# Designing an antibody Fv against TusC

The target is sulfurtransferase complex subunit TusC from a Gammaproteobacteria bacterium: MANQMQKDENQKILTFVSRTAPYGSNRPQLCLDAALAAAVFGQDVNLVFLGDGVLQLIKDQAPQAISSKPLSSTLETLDLYGIKNIYIDQDSMTKNHLLAEDLVLDGRPAGKEVLSELFENSSAVFNL

The starting Fv, with its heavy chain (HC) and light chain (LC) each numbered sequentially: VH: EVQLVQSGAEVKKPGSSVKVSCKASGYTFSDSLISWVRQAPGQGLEWMGVIRLIYDRTNYAQKFQGRVTITADESTSTAYMELSSLRSEDTAVYYCARADLDRLFVLDYWGQGTLVTVSS VL: NFMLTQPHSVSESPGKTVTISCTRSSGSILAYYVQWYQQRPGSAPTTVIYENSKRPSGVPDRFSGSIDSSSNSASLTISGLKTEDEADYYCQSNENFSTHFVFGGGTKLTVL

This is the structural model for those sequences.
């Protein structure tokens, strides 16, 4: 019965924006946990990496350089919990000299126009 | 001024290997990528692969996967392309070309080319 | 995993205008920037257009680049043709945010 509620009339499009570098705080992990919780409760979830948040996605990061918890294990679970709409700000990738081959996951590089439309179509946007 | 200077022409036997060098100057070597492109006589440009020093990445065209190795020595600002198991079809001019980190899809400076002739 | 298709050759008289097309086989031509390279016989290629329509310093403004999304193609246009423009021209683009470079087959421009 609970799993059949994923398509009820209360389903919302929720967008979580991760802006924080992976070092020195638990904000990256808190953003991922919030997005995962929303997905578990049957909401349509968009996850957007912006600014220093794109640094969370770089391959081969040392776990000790990231807060108290390895981000890579959480990032690997996103698809398992139904978070398939992952966007990465193109300007932030360019500023950090990042390409798709540098990233631990398959996100969609997104330009300003795509991100603006994404935010406009969202029921709520959480900047974390 | 940005320059890419390649090693001289080589004549090789089938089955051997060739290693072409590309010395970069006039910019910070680690702030770029070096792409290798070849051109057989009378033919078009063919991309072989790339090394990007930031994040230590290489990417090879599928046609050359397993035969090509691209490396770099940051202390001498030199990139290298090694092609193994040479055949007569590998006779070509081999170019190195640079892209700036800010425009990674633009090969803005090219070496003079290195002719590699594979014959018995 | 896409191809860039160019006409094998084009020709035109001095002073006239020529356009060289570059058609992308799959995915949108808008997905990534298109570059154009000029190669004179015996020389390395040089950039004449980058990022669809921008000219490097020293390239005359009679060289222009454009994109047509309806035909999924890029074009290099050379007006006021000079005999020095006789060369091979290549378009190039990449897979989405990737270092996988794709070149067109090249176009021989003859100035008659």
């Amino acid at each position: 019965m609970a799993n059949q509620m994923q398509k009820d009339e209360n389903q919302k499009i929720l967008t979580f924006v991760s802006r924080t570098a992976p070092y020195g705080s638990n904000r990256p992990q808190l953003c991922l946990d919030a997005a995962l919780a929303a997905a578990v409760f049957g909401q349509d979830v968009n996850l957007v990496f912006l600014g220093d948040g794109v640094l969370q996605l770089i391959k081969d990061q040392a776990p000790q350089a990231i807060s108290s918890k390895p981000l890579s294990s959480t990032l690997e679970t996103l698809d398992l919990y139904g978070i398939k709409n992952i966007y990465i700000d193109q300007d932030s990738m360019t500023k950090n000299h990042l390409l798709a081959e540098d990233l631990v996951l398959d996100g969609r590089p997104a330009g300003k126009e795509v991100l603006s439309e994404l935010f406009e179509n969202s029921s709520a946007v959480f900047n974390l | 001024e940005v320059q890419l200077v390649q090693s001289g022409a080589e004549v090789k036997k089938p089955g051997s290997s060739v290693k072409v060098s590309c010395k970069a100057s006039g910019y910070t070597f680690s702030d770029s990528l070096i792409s290798w492109v070849r051109q057989a006589p009378g033919q078009g440009l063919e991309w072989m692969g790339v090394i990007r020093l930031i994040y230590d990445r290489t990417n090879y065209a599928q046609k050359f996967q397993g035969r090509v190795t691209i490396t770099a020595d940051e202390s001498t600002s030199t990139a290298y392309m090694e092609l193994s198991s040479l055949r007569s079809e590998d006779t070509a001019v081999y170019y190195c070309a640079r892209a700036d980190l800010d425009r990674l899809f633009v090969l803005d400076y090219w070496g003079q080319g290195t002719l590699v002739t594979v014959s018995s | 995993n896409f191809m860039l298709t160019q006409p094998h050759s084009v020709s035109e008289s001095p002073g006239k205008t020529v356009t060289i097309s570059c058609t992308r086989s799959s995915g949108s031509i808008l997905a990534y920037y298109v570059q154009w390279y000029q190669q004179r016989p015996g020389s390395a290629p040089t950039t004449v257009i980058y990022e669809n329509s921008k000219r490097p310093s020293g390239v005359p403004d009679r060289f222009s680049g454009s994109i047509d999304s309806s035909s999924n193609s890029a074009s290099l246009t050379i007006s006021g043709l000079k005999t020095e423009d006789e060369a091979d021209y290549y378009c190039q683009s990449n897979e989405n945010f990737s270092t996988h470079f794709v070149f067109g087959g090249g176009t021989k421009l003859t100035v008659l």

All structures and binding outcomes described here are computed predictions, not measurements.

## LC Y33H

Replacing LC Y33 with histidine leaves predicted binding about the same. Neither ring makes a persistent target contact from this CDR-L1 position, which probably explains the indifference. Elsewhere, LC S98 gains a hydrogen bond to target E101, and HC Y55 stops resting against target D102. The starting Fv remains the template, the best design so far and the basis for the next substitution.

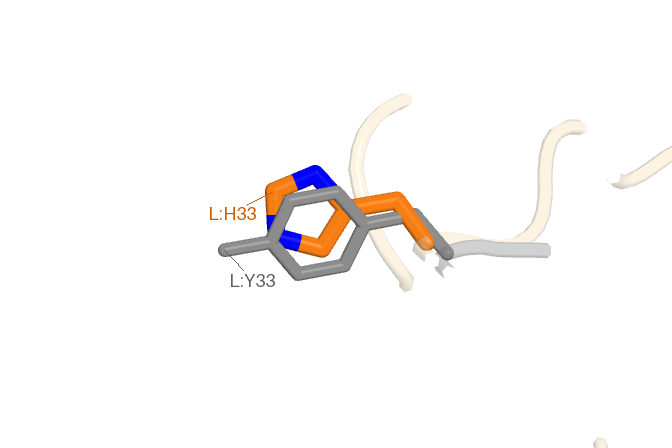
LC Y33H, with the old side chain in gray and the new one in orange; target residues, blue in the close-ups, are too distant to appear here. Throughout, dashed lines are the polar contacts of just the one model drawn; the discussion ignores those that don't recur across predictions.

## HC D102E

HC D102E also makes no appreciable difference to predicted affinity. The aspartate in CDR-H3 only grazes target H97, and glutamate does the same. The extra methylene extends the reach of the negative charge without finding it a partner, so the template keeps its aspartate.

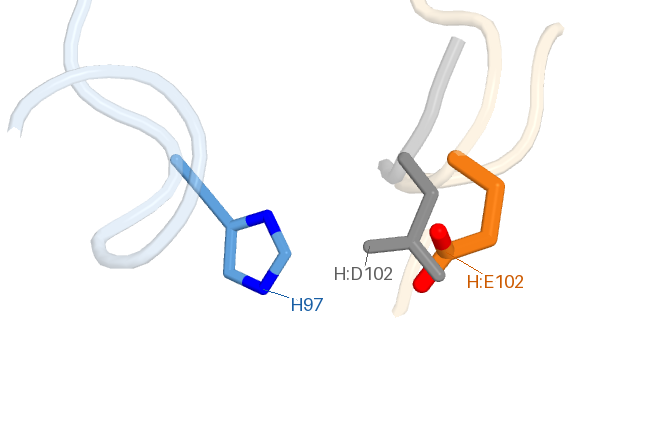
HC D102E beside target H97.

## HC R52N

With HC R52N, predicted binding is weaker. In the template, this CDR-H2 arginine lies against target L99 and forms a salt bridge with target D102. The asparagine design cannot be placed reliably on the target, so its contacts are unknown. A short, neutral amide presumably supplies neither the reach nor the charge of arginine, and HC R52 stays.

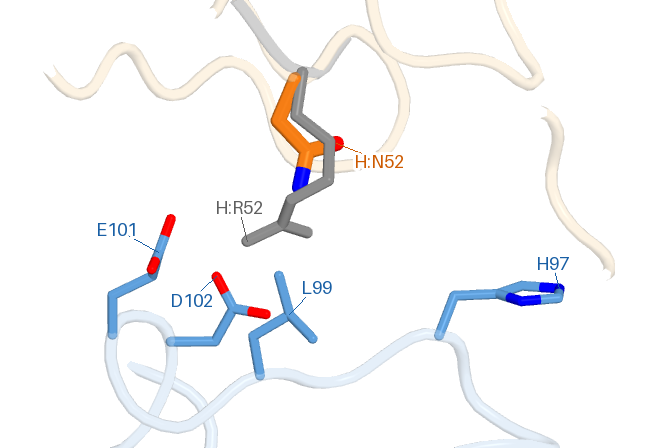
HC R52N laid onto the template's pose, with target H97, L99, E101 and D102.

## LC F97Y

The CDR-L3 substitution LC F97Y is predicted to impair binding. The phenylalanine nestles against target Q90, M93 and P109, while its backbone hydrogen-bonds to that of target A100. With tyrosine, no dependable binding arrangement emerges. The only addition is a hydroxyl at the ring's tip, which suggests that the site lacks either room or a polar partner for it. The substitution is dropped.

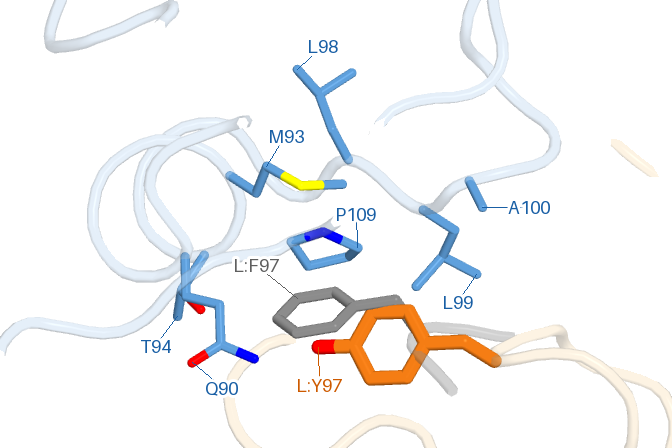
LC F97Y among target Q90, M93, T94, L98, L99, A100 and P109.

## LC T99N

Predicted affinity decreases with LC T99N. This CDR-L3 threonine touches target L99 and hydrogen-bonds to target E101 through both backbone and side chain. Asparagine can also donate hydrogen bonds, yet it leaves the Fv's placement uncertain. Threonine's compact pairing of methyl and hydroxyl may better suit a leucine and a glutamate lying close together, and the template retains it.

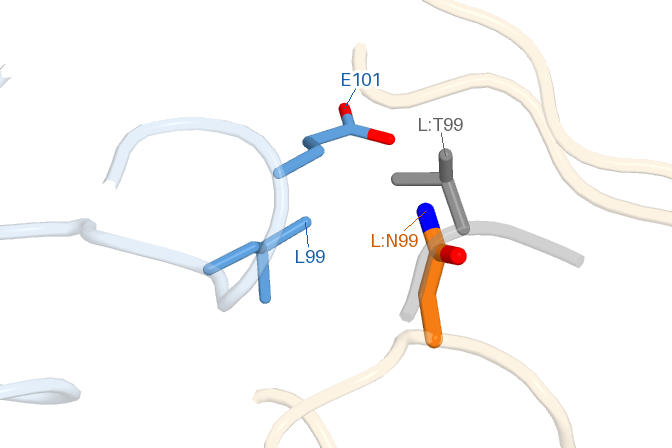
LC T99N with target L99 and E101.

## LC S28R

LC S28R is predicted to improve binding. The serine in CDR-L1 has no lasting contact with the target, whereas arginine reaches a target helix and forms a salt bridge with E117.

The pose also shifts. HC R57 gains a salt bridge with target E101, HC D102 gains a hydrogen bond to target H97, and HC L104 settles against that histidine. Meanwhile, HC Y55 gives up its hydrogen bond to the backbone of target N96 and its packing against target L98 and D102. The benefit may therefore come from both the new charge pair and the reseating of the Fv. This design becomes the template.

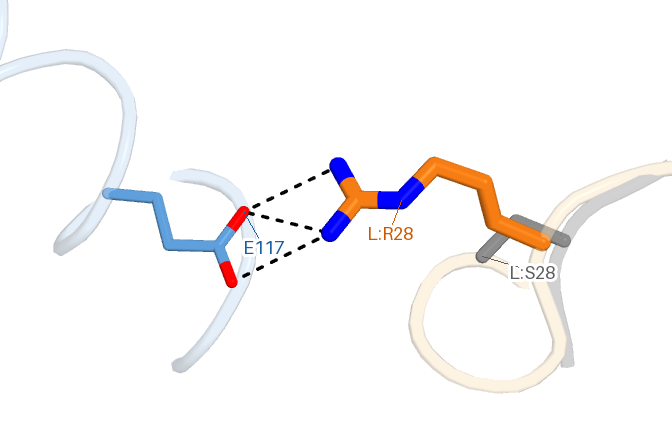
LC S28R and target E117, with the previous binder laid onto the new pose.

## LC Y33L

Predicted binding is much weaker with LC Y33L. In the shifted pose, LC Y33 leans on target Q90 and hydrogen-bonds to target D91, while the leucine design has no well-defined pose. Leucine lacks both the flat ring and the hydroxyl. The earlier tolerance of histidine may reflect its aromatic ring, or simply a template in which this position was not yet engaged. Tyrosine stays.

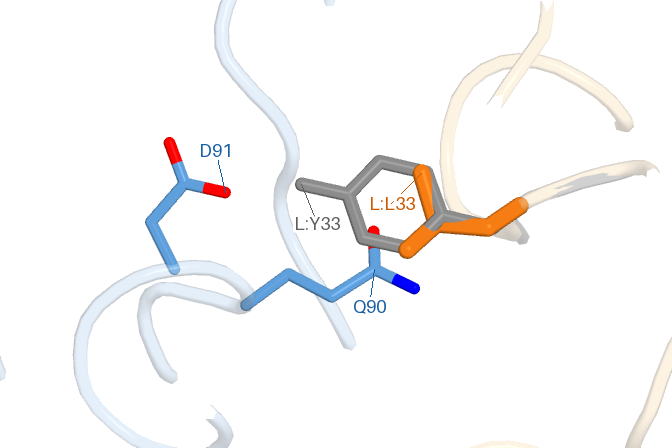
LC Y33L superimposed on the template's pose, next to target Q90 and D91.

## LC F97Y revisited

On the template carrying LC R28, LC F97Y is predicted to diminish binding sharply. The phenylalanine now contacts target I88, L99 and A100 as well as Q90, M93 and P109, and keeps its backbone hydrogen bond. Tyrosine again yields no trustworthy complex and is set aside. A more enclosed ring would plausibly have even more trouble accommodating a hydroxyl.

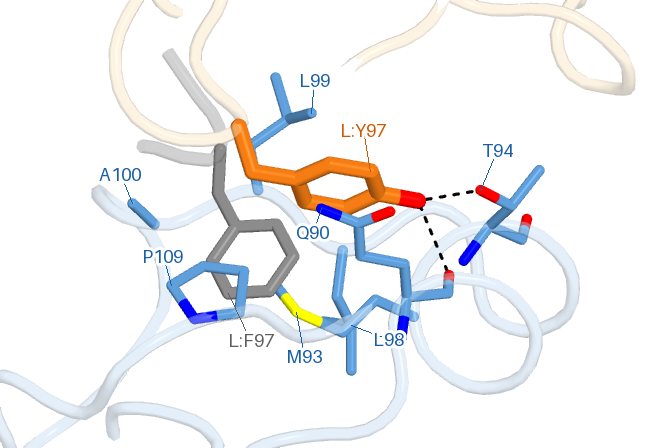
LC F97Y surrounded by target Q90, M93, T94, L98, L99, A100 and P109.

## HC Y55F

HC Y55F is predicted to impair binding. In this template the CDR-H2 tyrosine only brushes target D102, and phenylalanine makes no consistent contact, so the local contacts do not explain the result well. There is a change in CDR-H3, however: HC D102 loses its hydrogen bond to target H97, and the backbone of HC L101 gains one. That exchange may contribute. The template is unchanged.

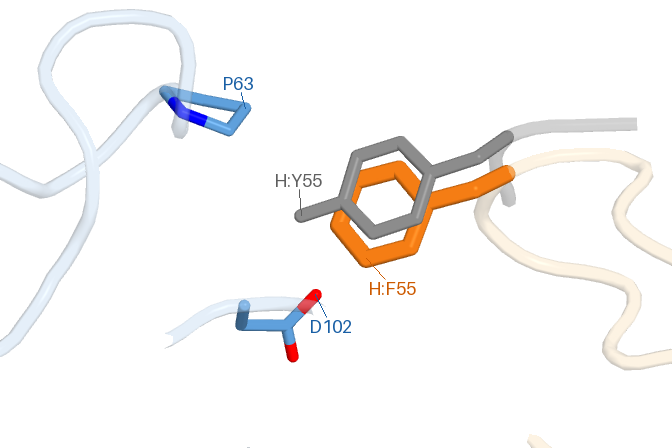
HC Y55F near target P63 and D102.

## LC F97I

With LC F97I, predicted affinity decreases steeply. Phenylalanine occupies the pocket around target I88, M93 and P109, but the isoleucine design finds no convincing fit and is discarded. Hydrophobicity alone appears insufficient, perhaps because a shorter, β-branched side chain cannot cover the surface that a flat ring does.

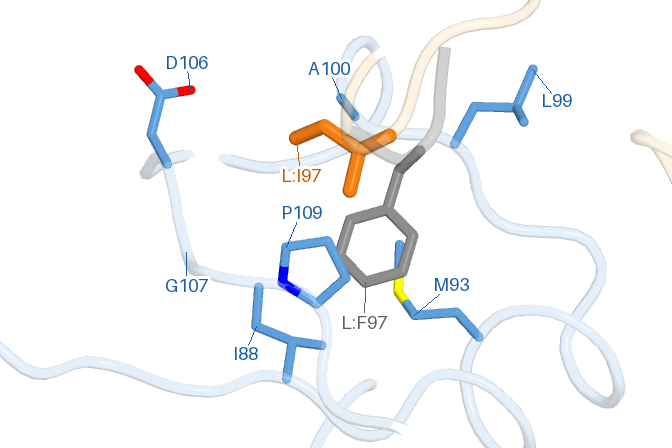
LC F97I laid onto the template's pose, with target I88, M93, L99, A100, D106, G107 and P109.

## LC L30Y

LC L30Y is predicted to impair binding severely. This CDR-L1 leucine sits against target E113 and V114, about a helical turn from the glutamate that pairs with LC R28. With tyrosine, the Fv's position is unresolved. The larger ring may crowd the helix, although one substitution cannot separate the effect of size from that of polarity. Leucine is retained.

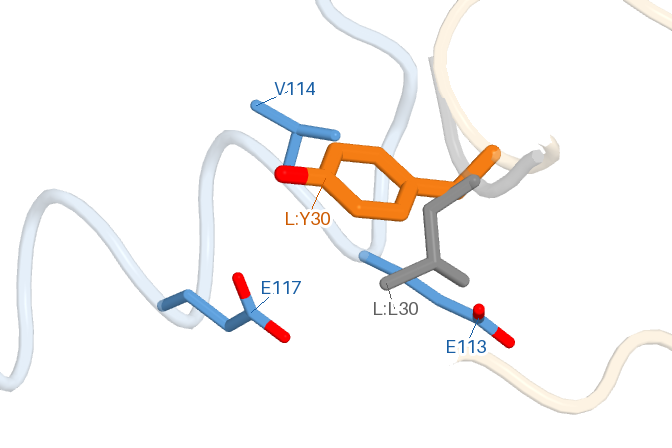
LC L30Y overlaid on the template's pose, alongside target E113, V114 and E117.

## LC F97L

The LC F97L design has far weaker predicted binding. It gives no reliable pose, so the packing around target M93 and the backbone bond to target A100 cannot be traced. Leucine has no β-branch, which makes branching an incomplete explanation for the isoleucine result. The missing aromatic ring is the likelier common cause, and phenylalanine stays.

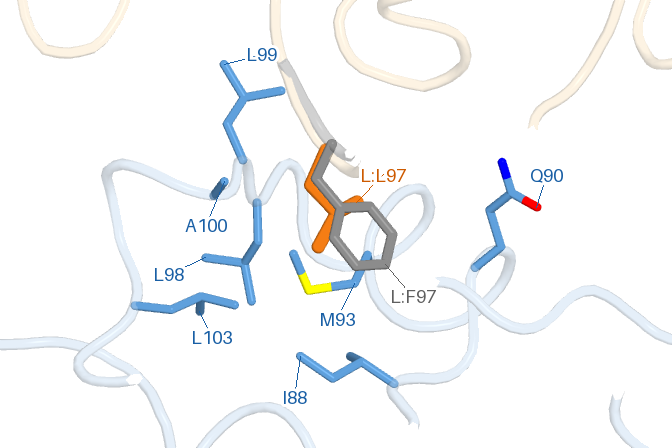
LC F97L placed on the template's pose, among target I88, Q90, M93, L98, L99, A100 and L103.

## LC F97S

LC F97S is predicted to diminish binding greatly. Phenylalanine's broad contact with the pocket gives way to a design with no settled orientation on the target. Small, polar serine would probably leave target I88, M93 and P109 poorly covered. It has the backbone atoms needed to bond to target A100, but these seem insufficient without the ring. The template stands.

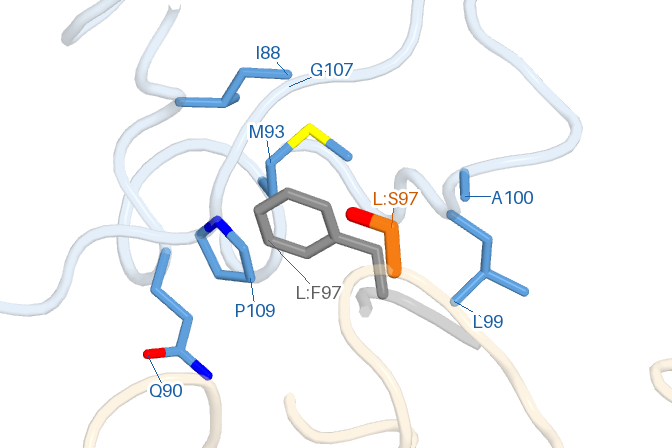
LC F97S laid onto the template's pose, with target I88, Q90, M93, L99, A100, G107 and P109.

## LC Y33S

Predicted affinity decreases markedly with LC Y33S. Where tyrosine meets target Q90 and D91, the serine design is too uncertainly placed to assign contacts. Serine keeps a hydroxyl but holds it much closer to the backbone. Together with the leucine result, this suggests that the shifted pose depends on the ring's reach and packing surface. The substitution is not kept.

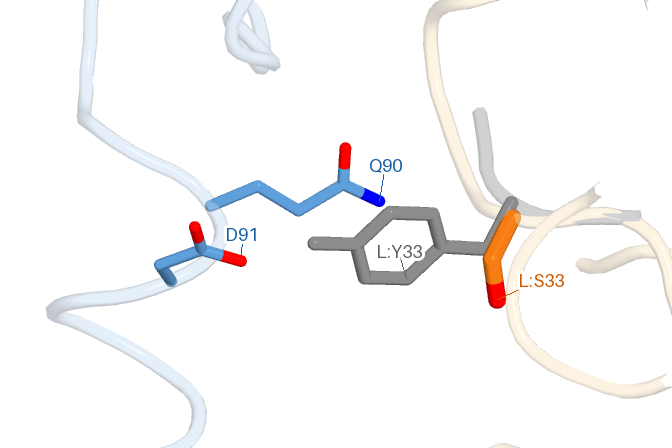
LC Y33S superimposed on the template's pose, beside target Q90 and D91.

## HC L101S

With HC L101S in CDR-H3, predicted binding is weaker. Serine still touches target H97, as leucine does, and adds a backbone hydrogen bond to it. However, HC D102 loses its own bond to that histidine, and LC L30 loses its packing against target E113. The new bond apparently does not repay these losses and the smaller nonpolar surface, so leucine remains.

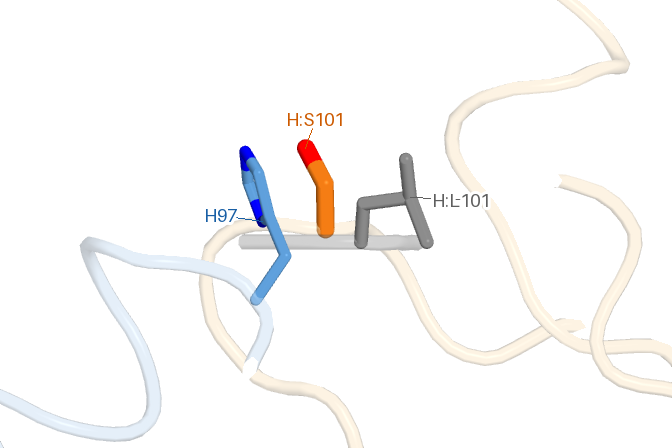
HC L101S next to target H97.

## HC L101H

HC L101H is likewise predicted to diminish binding. Histidine preserves the packing against target H97 and gains the same backbone hydrogen bond, while the bond from HC D102 again disappears. Since both a small and a bulky replacement fall short, size alone is an unlikely cause. The same exchange accompanies HC Y55F, hinting that this pose favors HC D102 as the partner for target H97. The template keeps leucine.

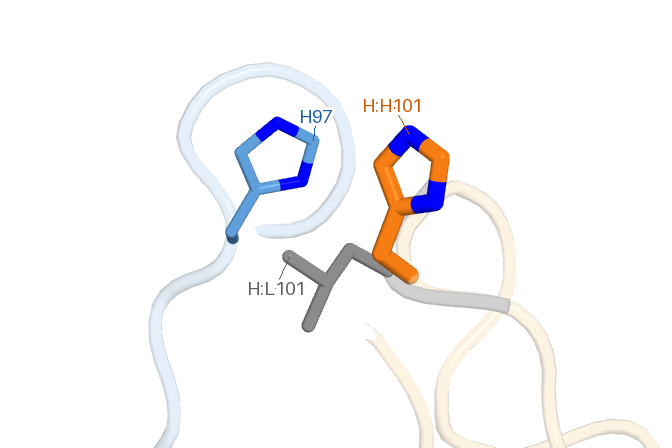
HC L101H with target H97.

## LC Y32N

LC Y32N is predicted to boost binding. The CDR-L1 tyrosine rests on target P109, whereas asparagine only skims it, and neighboring LC Y33 loses its hydrogen bond to target D91. These losses do not explain the gain. A smaller side chain might ease crowding near the proline, which LC F97 also contacts, but that is conjecture. This design becomes the template.

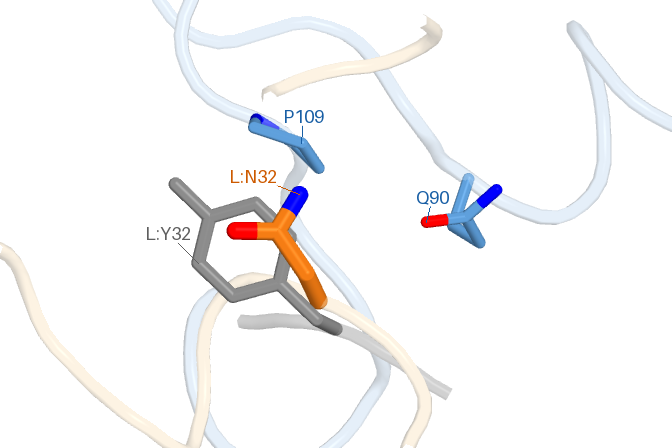
LC Y32N near target Q90 and P109.

## LC S28R + LC Y32N

The best design overall carries LC S28R + LC Y32N, with the HC unchanged. Its predicted binding is much stronger than that of the starting Fv, although confidence in the modelled interface is only moderate.

Its sequence: VH: EVQLVQSGAEVKKPGSSVKVSCKASGYTFSDSLISWVRQAPGQGLEWMGVIRLIYDRTNYAQKFQGRVTITADESTSTAYMELSSLRSEDTAVYYCARADLDRLFVLDYWGQGTLVTVSS VL: NFMLTQPHSVSESPGKTVTISCTRSSGRILANYVQWYQQRPGSAPTTVIYENSKRPSGVPDRFSGSIDSSSNSASLTISGLKTEDEADYYCQSNENFSTHFVFGGGTKLTVL

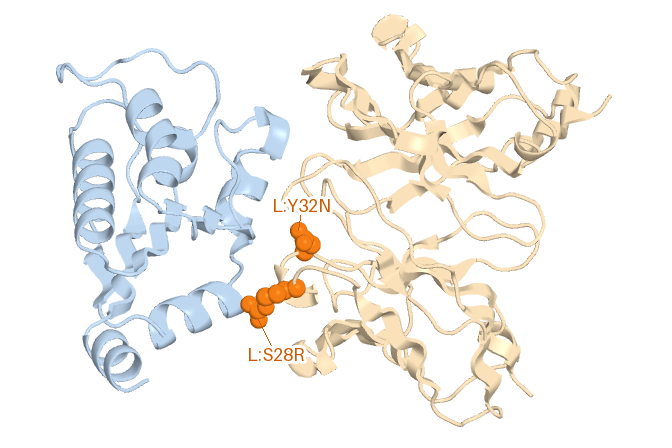
The whole final complex, with the target in pale blue, the binder in pale orange and the side chains of LC S28R + LC Y32N as orange spheres.

## What TusC wants from a binder

The predictions most consistently favor phenylalanine at LC 97, set among target I88, Q90, M93, L99, A100 and P109, with a backbone hydrogen bond to target A100. The pocket appears to want a plain aromatic ring, since tyrosine, isoleucine, leucine and serine are all predicted to impair binding.

Around that anchor, they favor long, positive side chains facing the target's acids: LC R28 at target E117, and HC R52 and HC R57 at target E101 and D102. Target L99 is covered by HC R52, HC L104, HC F105 and LC T99, while target H97 takes packing from HC L101 and a hydrogen bond from HC D102. The roles of HC R57, HC L104 and HC F105 rest on modelled contacts alone.

In CDR-L1, the preferred combination is leucine at LC 30 against target E113, asparagine at LC 32, and tyrosine at LC 33 against target Q90. That tyrosine's ring probably matters more than its bond to target D91, which the best design lacks.

The predictions argue against asparagine at HC 52 or LC 99, serine or histidine at HC 101, tyrosine at LC 30, and leucine or serine at LC 33. They also prefer tyrosine to phenylalanine at HC 55 despite its marginal contact, so a lightly engaged position is not necessarily free to change.